# Fitting a nanobody to TomA0, edit by edit

The site on TomA0, a protein from Burkholderiales, posed a problem of mixed chemistry. Its helical, strand and loop segments placed nonpolar side chains next to acidic and basic ones. A binder had to cover the greasy patches without cutting charged groups off from water and leaving them unpartnered.

Target sequence: MRNQSVVEQPIAIDPSDRFVKVTRINPQGFVEFEFAIGTPELCVELMLPPTAFEEFCLAQKASRLDAFGNFVRH

Starting nanobody (VHH, 118 residues): QVQLVQSGGGLVQAGGSLRLSCAASVRISGANLMGWYRQAPGKQRELVADIFSDGITFYADSGKGRFTISRDNAKNTVYLQMNRLKPEDTAVYYCHAMFASISGGEAWGQGTQVTVSS

Backbone model:
Amino acid sequence: MRNQSVVEQPIAIDPSDRFVKVTRINPQGFVEFEFAIGTPELCVELMLPPTAFEEFCLAQKASRLDAFGNFVRH
Amino acid sequence: QVQLVQSGGGLVQAGGSLRLSCAASVRISGANLMGWYRQAPGKQRELVADIFSDGITFYADSGKGRFTISRDNAKNTVYLQMNRLKPEDTAVYYCHAMFASISGGEAWGQGTQVTVSS
Repeated sequence: MRNQSVVEQPIAIDPSDRFVKVTRINPQGFVEFEFAIGTPELCVELMLPPTAFEEFCLAQKASRLDAFGNFVRH
Repeated sequence: QVQLVQSGGGLVQAGGSLRLSCAASVRISGANLMGWYRQAPGKQRELVADIFSDGITFYADSGKGRFTISRDNAKNTVYLQMNRLKPEDTAVYYCHAMFASISGGEAWGQGTQVTVSS
């Protein structure tokens, strides 16, 4: 996804890149995580049970970000 | 505060196997996520594999098919079985846990060196 209305810089953001970062496991056992498309700065917060989290990651072809926010590349 | 104590690791020839263990100092009840990260010299720490308390696993591509994560909830211990080791697997391996807690539930192990010689 491109979020620009002006001249693009030489470094391209690839909107097919999808990322998740697990941020917390809540007491009910839900996985709280951030989901980003293209760049980690464009993220939303989501919450899913572990099985649904796994299915979501597979469906989105999402790479995991580690606890430090670094990309885990395929 | 939860402490993670790692064991295993060492020097092994390429093609060999190692098993890493990580024991929590206290029982982690309820939902949690435990796993392994690694950091090679000059590189950033990267996730290798993790496992939820209900047994659901994730593997990074670098070790997929060669590494197996498992856990023994009765012993509060997670294991990483590493087979067909390559020199590229040389790194410090860190245990990590994320869990529900009033004080913000995250812990890291002390790290263990794995060296794979050709």

All structures and changes in binding described here were computed, and none was checked by measurement. Numbering runs sequentially along each chain, without an antibody scheme. Edits always refer to the binder, and each round was made on the current lead and compared with it.

In the starting model, the binder's CDR2 supplied a salt bridge from D50 to target R64, while its F52 packed against target I25, V31, P50 and F53. CDR1 and CDR3 lay against the stretch from target V22 to G29. Framework residues, including Y37, R45 and W108, met the target loop around D66 and F68.

## Round 1: F58Y

F58Y, in CDR2, scored level with the starting design, which remained the current lead. Tyrosine packed against target R64 just as phenylalanine had, and its hydroxyl found no new partner. Elsewhere, binder L33 lost its packing on target I25.

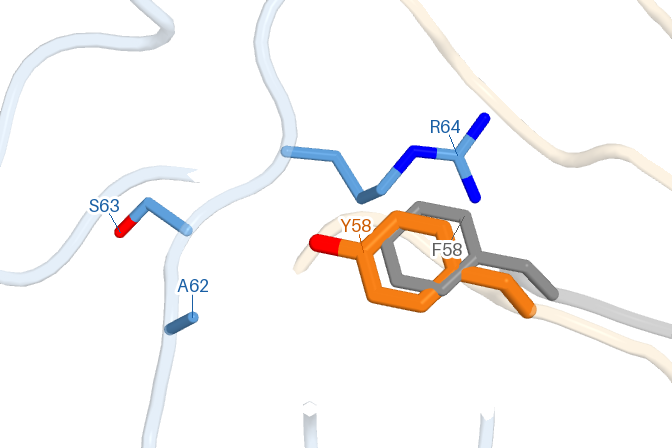
F58Y beside target A62, S63 and R64, with the old side chain in gray, the new one in orange and target residues in blue. These views use one predicted model apiece and draw its polar contacts as dashes; the text follows the consensus of the predictions, so the two can differ.

## Round 2: L33F+F99Q+A100P

L33F+F99Q+A100P scored below the current lead and was dropped. In CDR1, L33 had packed on target I25, while F99 and A100 in CDR3 had only grazed that region. The variant could not be placed confidently on the target, so the cost of a bulkier ring, a polar amide and a stiffer backbone could not be separated.

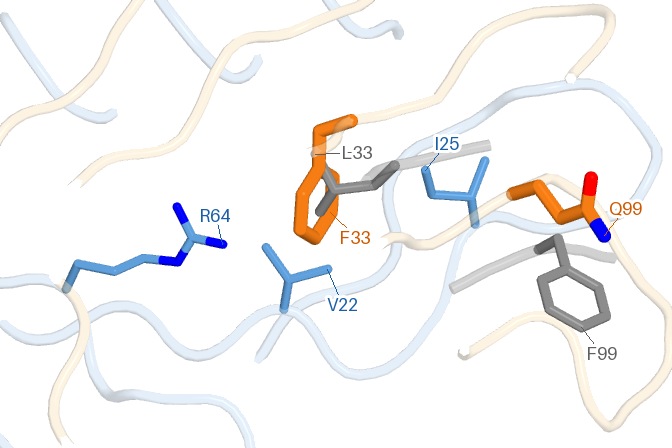
L33F and F99Q with target V22, I25 and R64.

## Round 3: F58E

F58E also came in below the current lead and was discarded. The ring had rested on target R64, and the glutamate variant had no reliable pose. An acid near arginine might look attractive, but binder D50 already paired with that residue, and a second negative charge nearby may have been unwelcome.

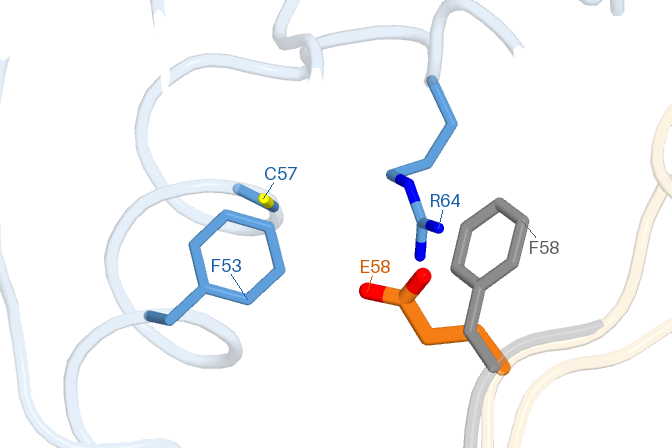
F58E, laid onto the earlier design's pose, with target F53, C57 and R64.

## Round 4: D50Q+D54I+M98V

The current lead stayed in place, as D50Q+D54I+M98V scored below it. Binder D50 had formed the salt bridge, D54 had brushed target P50, and M98 had packed on target V22 and T23. No dependable complex emerged. Neutralizing the partner of target R64 was a plausible cause, though no single edit could be blamed.

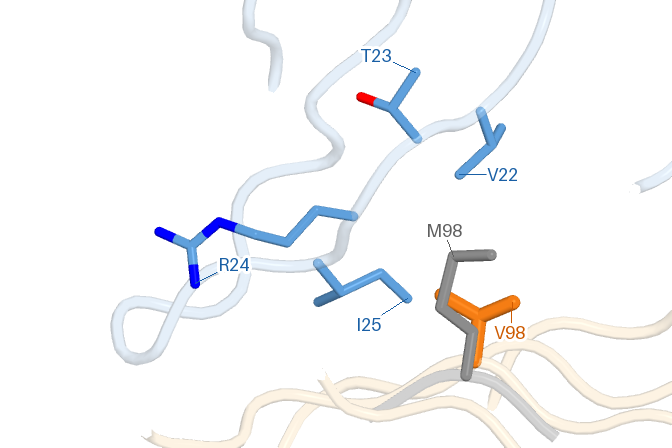
M98V with target V22, T23, R24 and I25.

## Round 5: F58Q

F58Q scored above the current lead and replaced it. Glutamine kept the packing on target R64 and also reached target V72. In the framework, Y37 gained contacts with target A67 and F68, and L47 gained a backbone hydrogen bond to target D66. A flexible, neutral side chain perhaps let this face settle more closely than either ring had, without the charge of glutamate.

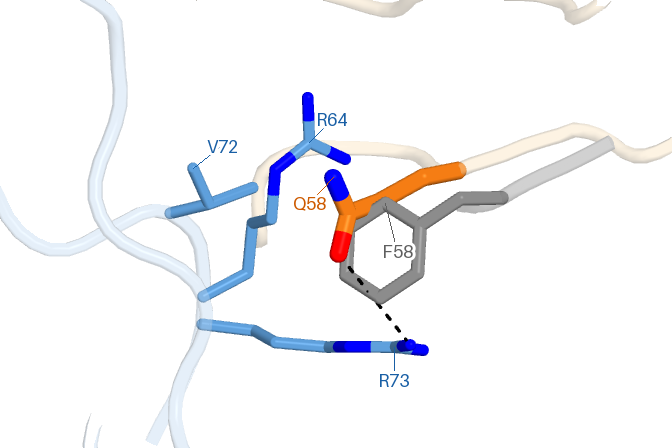
F58Q with target R64, V72 and R73.

## Round 6: A31Y+T57A+S103D

A31Y+T57A+S103D scored far above the current lead, and all three edits were carried forward. In CDR1, A31 had touched only target G29. Y31 instead packed on target V31 and P50 and hydrogen-bonded to target E54, so its ring served a nonpolar patch and its hydroxyl a neighboring acid. Binder positions 57 and 103 made no steady target contact before or after, which made tyrosine the likeliest contributor, although this round alone could not establish that.

The gain came despite some apparent costs. Binder D54 now lay near the like charge of target E54, R45 lost a backbone hydrogen bond to target N70, and F52 and I56 lost packing on target V31 and T51, respectively.

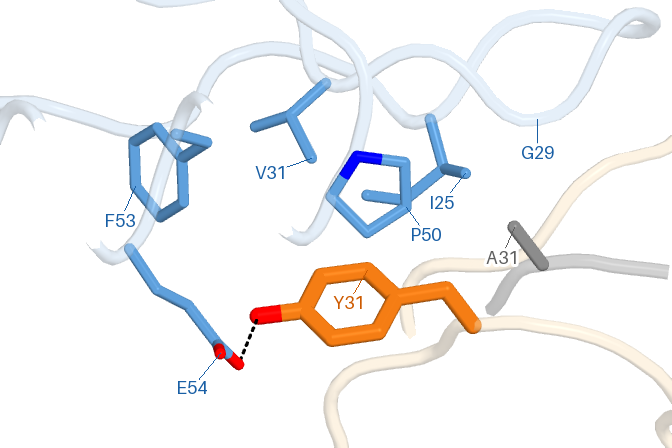
A31Y with target I25, G29, V31, P50, F53 and E54.

## Round 7: Y31I

Y31I fell far below the current lead and was not kept. Tyrosine had provided both packing and a hydrogen bond, whereas the isoleucine variant yielded no trustworthy pose. Isoleucine is shorter, branched and unable to donate a side-chain hydrogen bond to target E54, so nonpolar character alone was apparently insufficient.

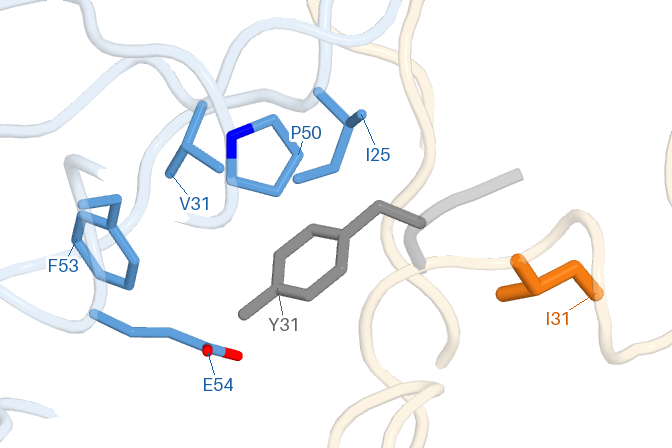
Y31I, laid onto the earlier design's pose, with target I25, V31, P50, F53 and E54.

## Round 8: D50Y

D50Y scored far below the current lead and was rejected. It removed the carboxylate that had paired with target R64, and the binder's placement became uncertain. Aromatic rings can stack on arginine, but here the lost charge, the added bulk or both probably outweighed that possibility.

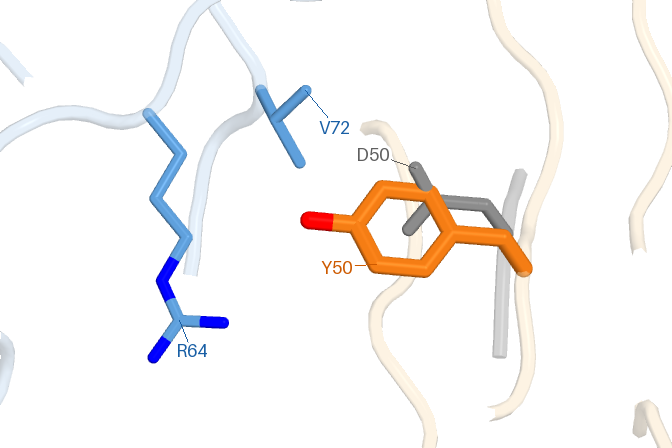
D50Y with target R64 and V72.

## Round 9: Y31A

Reverting with Y31A put the design far below the current lead, so tyrosine stayed. Alanine returned to its contact with target G29, giving up the packing on target V31 and P50 and the hydrogen bond to target E54. Because T57A and S103D were still present, this isolated the tyrosine as a major contributor in round 6.

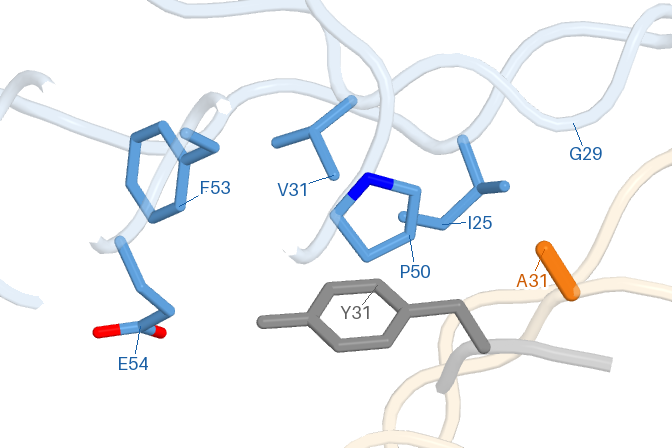
Y31A with target I25, G29, V31, P50, F53 and E54.

## Round 10: M98V

On its own, M98V scored above the current lead and took its place. Methionine had packed on target V22 and T23, while valine sat against target R24 and I25. Its compact, branched shape may have fitted this strand better than a long, flexible chain. The same edit had been discarded in round 4, with two companions and on an earlier background, showing that a group's result need not describe each member.

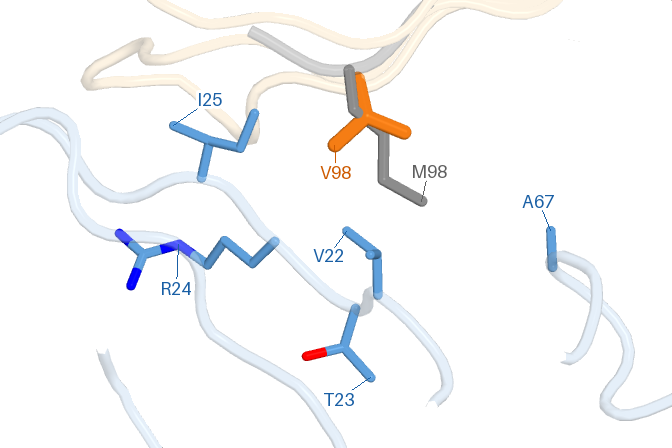
M98V with target V22, T23, R24, I25 and A67.

## Round 11: Y31A+Q58F+A100P

Y31A+Q58F+A100P landed far below the current lead and was set aside. Binder Y31 had engaged target V31, P50 and E54, Q58 had packed on target R64 and V72, and A100 had rested on target P27. The variant's pose was unresolved. Two edits undid earlier gains, which could account for the decline and left the proline's own effect unknown.

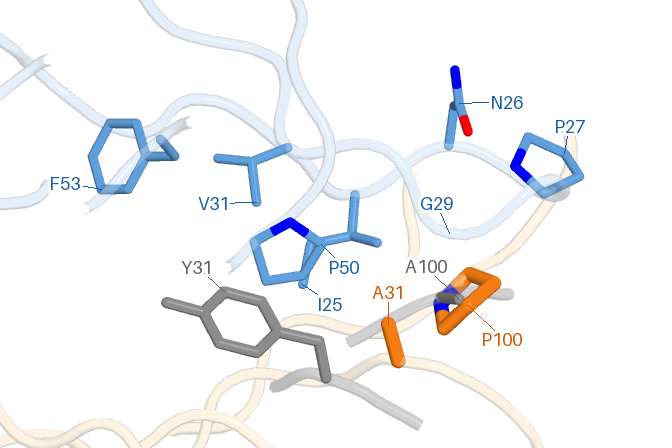
Y31A and A100P with target I25, N26, P27, G29, V31, P50 and F53.

## Round 12: N32I+D54P+I56Y

N32I+D54P+I56Y scored below the current lead, which was retained. Binder position 32 still only grazed target I25. Proline removed the like-charge approach to target E54, and Y56 extended isoleucine's contact with that residue to target C57, L58 and R64. Binder L33 also gained packing on target V22, and F52 on target V31 and P50.

However, binder Y31 lost both its packing on target V31 and its hydrogen bond to target E54, and F52 left target R64. The new contacts seemingly did not compensate, though the responsible edit was unclear.

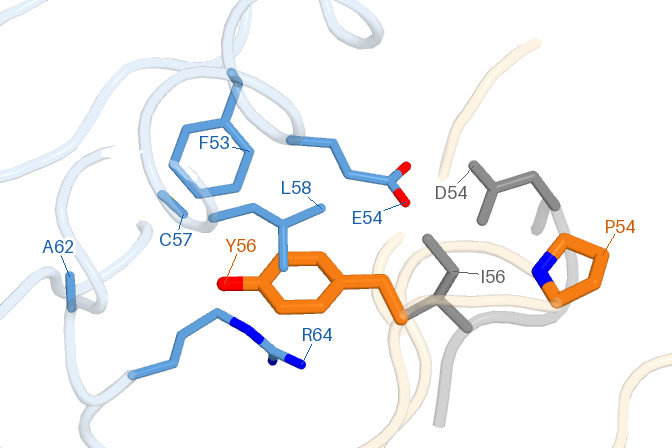
I56Y and D54P with target F53, E54, C57, L58, A62 and R64.

## Round 13: F52T

With F52T, the design scored far below the current lead, and the edit was abandoned. The CDR2 phenylalanine had packed on target F53 and R64, whereas threonine made only glancing contact with target E54 and R64. Binder Y31 picked up target I25, but a small polar residue probably could not fill the space the ring had left.

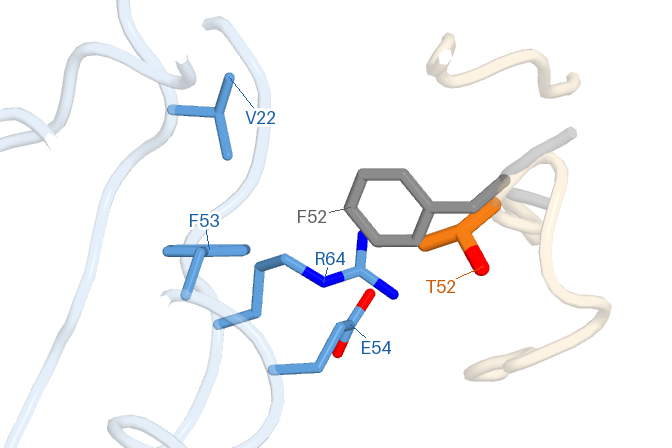
F52T with target V22, F53, E54 and R64.

## Round 14: D50E+Y59H+S101G

D50E+Y59H+S101G scored far below the current lead and went no further. Binder D50 had held the salt bridge, while Y59 had only skimmed target V72 and R73, and S101 target I25 and P27. No convincing pose was found. Glutamate keeps the charge but adds a methylene, so the bridge may have depended on exact reach, although the other edits could also have contributed.

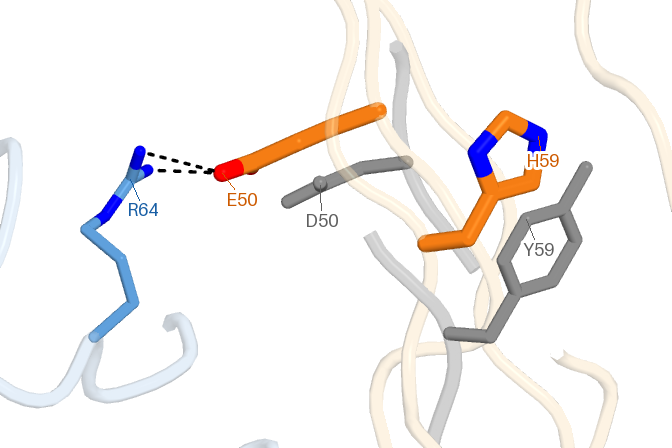
D50E and Y59H with target R64.

## Round 15: Y31K

Y31K left the current lead unchallenged, scoring far below it. Tyrosine's contacts with target V31, P50 and E54 gave way to an uncertain complex. Lysine could in principle pair with the glutamate, but it lacks a flat ring for the nonpolar patch, so a complementary charge alone appeared inadequate.

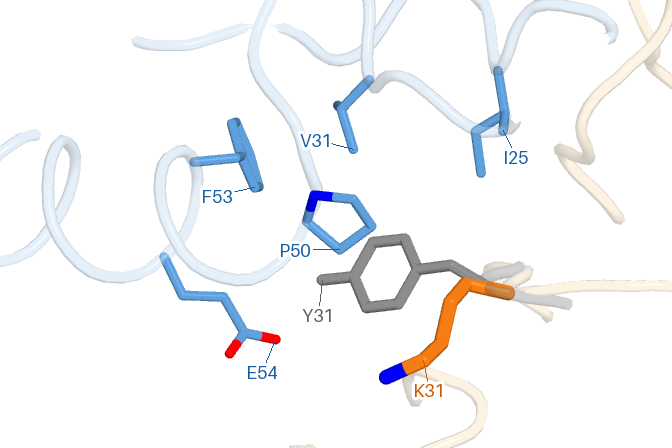
Y31K, laid onto the earlier design's pose, with target I25, V31, P50, F53 and E54.

## Round 16: Y31A

Y31A, now made with V98 present, again scored far below the current lead and was dropped. Without tyrosine's packing and its hydrogen bond to target E54, the variant had no well-defined pose. The improvement in CDR3 had apparently not made this CDR1 contact dispensable.

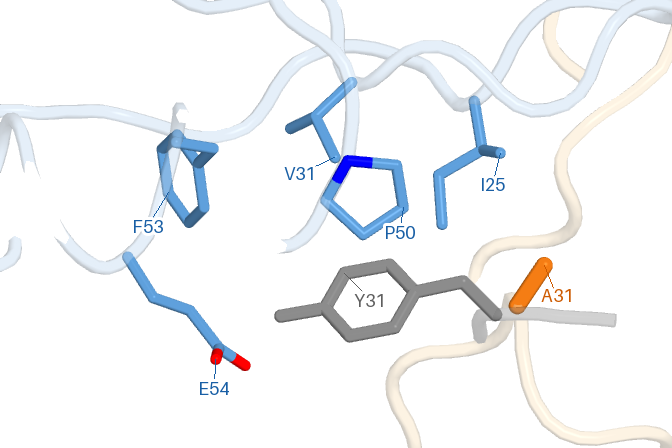
Y31A, laid onto the earlier design's pose, with target I25, V31, P50, F53 and E54.

## Round 17: L33K

L33K scored far below the current lead and was not adopted. Leucine had only lightly touched target V22, I25 and R64, and the lysine variant could not be positioned reliably. Such faint contacts did not explain so large a decline, but a positive charge among nonpolar groups and near an arginine may have been costly.

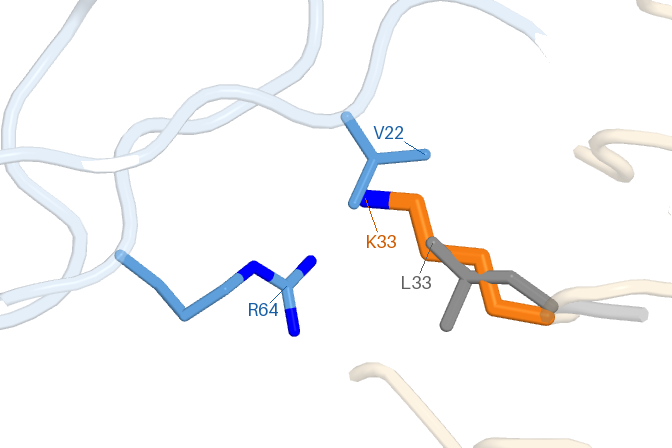
L33K, laid onto the earlier design's pose, with target V22 and R64.

## The resulting design

The best design overall came from round 10 and carried A31Y+T57A+F58Q+M98V+S103D. It scored far above the start, and its interface was predicted with confidence.

Final sequence: QVQLVQSGGGLVQAGGSLRLSCAASVRISGYNLMGWYRQAPGKQRELVADIFSDGIAQYADSGKGRFTISRDNAKNTVYLQMNRLKPEDTAVYYCHAVFASIDGGEAWGQGTQVTVSS

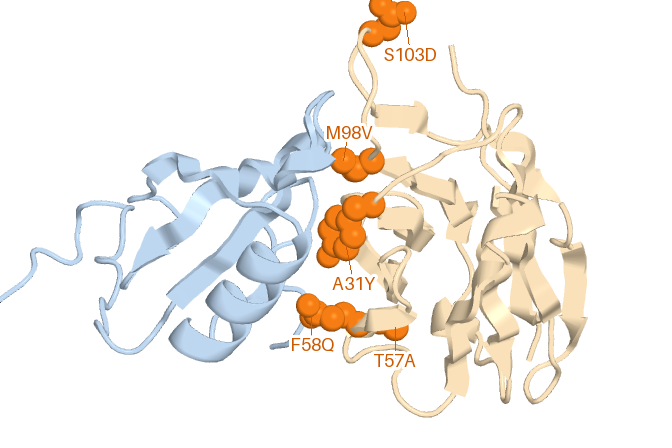
The whole final complex, with the target in pale blue, the binder in pale orange and side chains that differ from the start as orange spheres.

## What TomA0 wants from a binder

The predictions favored three anchors on the binder. Position 31 needed tyrosine, with a ring for target V31 and P50 and a hydroxyl for target E54. Position 50 did best with aspartate, paired with target R64. Position 52 favored a large aromatic side chain against target F53 and R64.

Around these, the models preferred neutral, flexible glutamine at binder position 58, beside target R64 and V72, and compact valine at 98, against target R24 and I25. The framework also carried part of the interface, with Y37, R45, L47 and W108 covering target D66, A67, F68 and V72, and D61 meeting target R73 and H74. Those framework residues were never varied, and T57A and S103D had no demonstrated benefit of their own.

The predictions argued against alanine, isoleucine or lysine at binder position 31, tyrosine at 50, threonine at 52, glutamate at 58 and lysine at 33. Like charges persisted between binder D54 and target E54, and between binder K64 and target R73, but neither was relieved in isolation. Above all, the predictions favored keeping the anchors in place over adding contacts at their expense.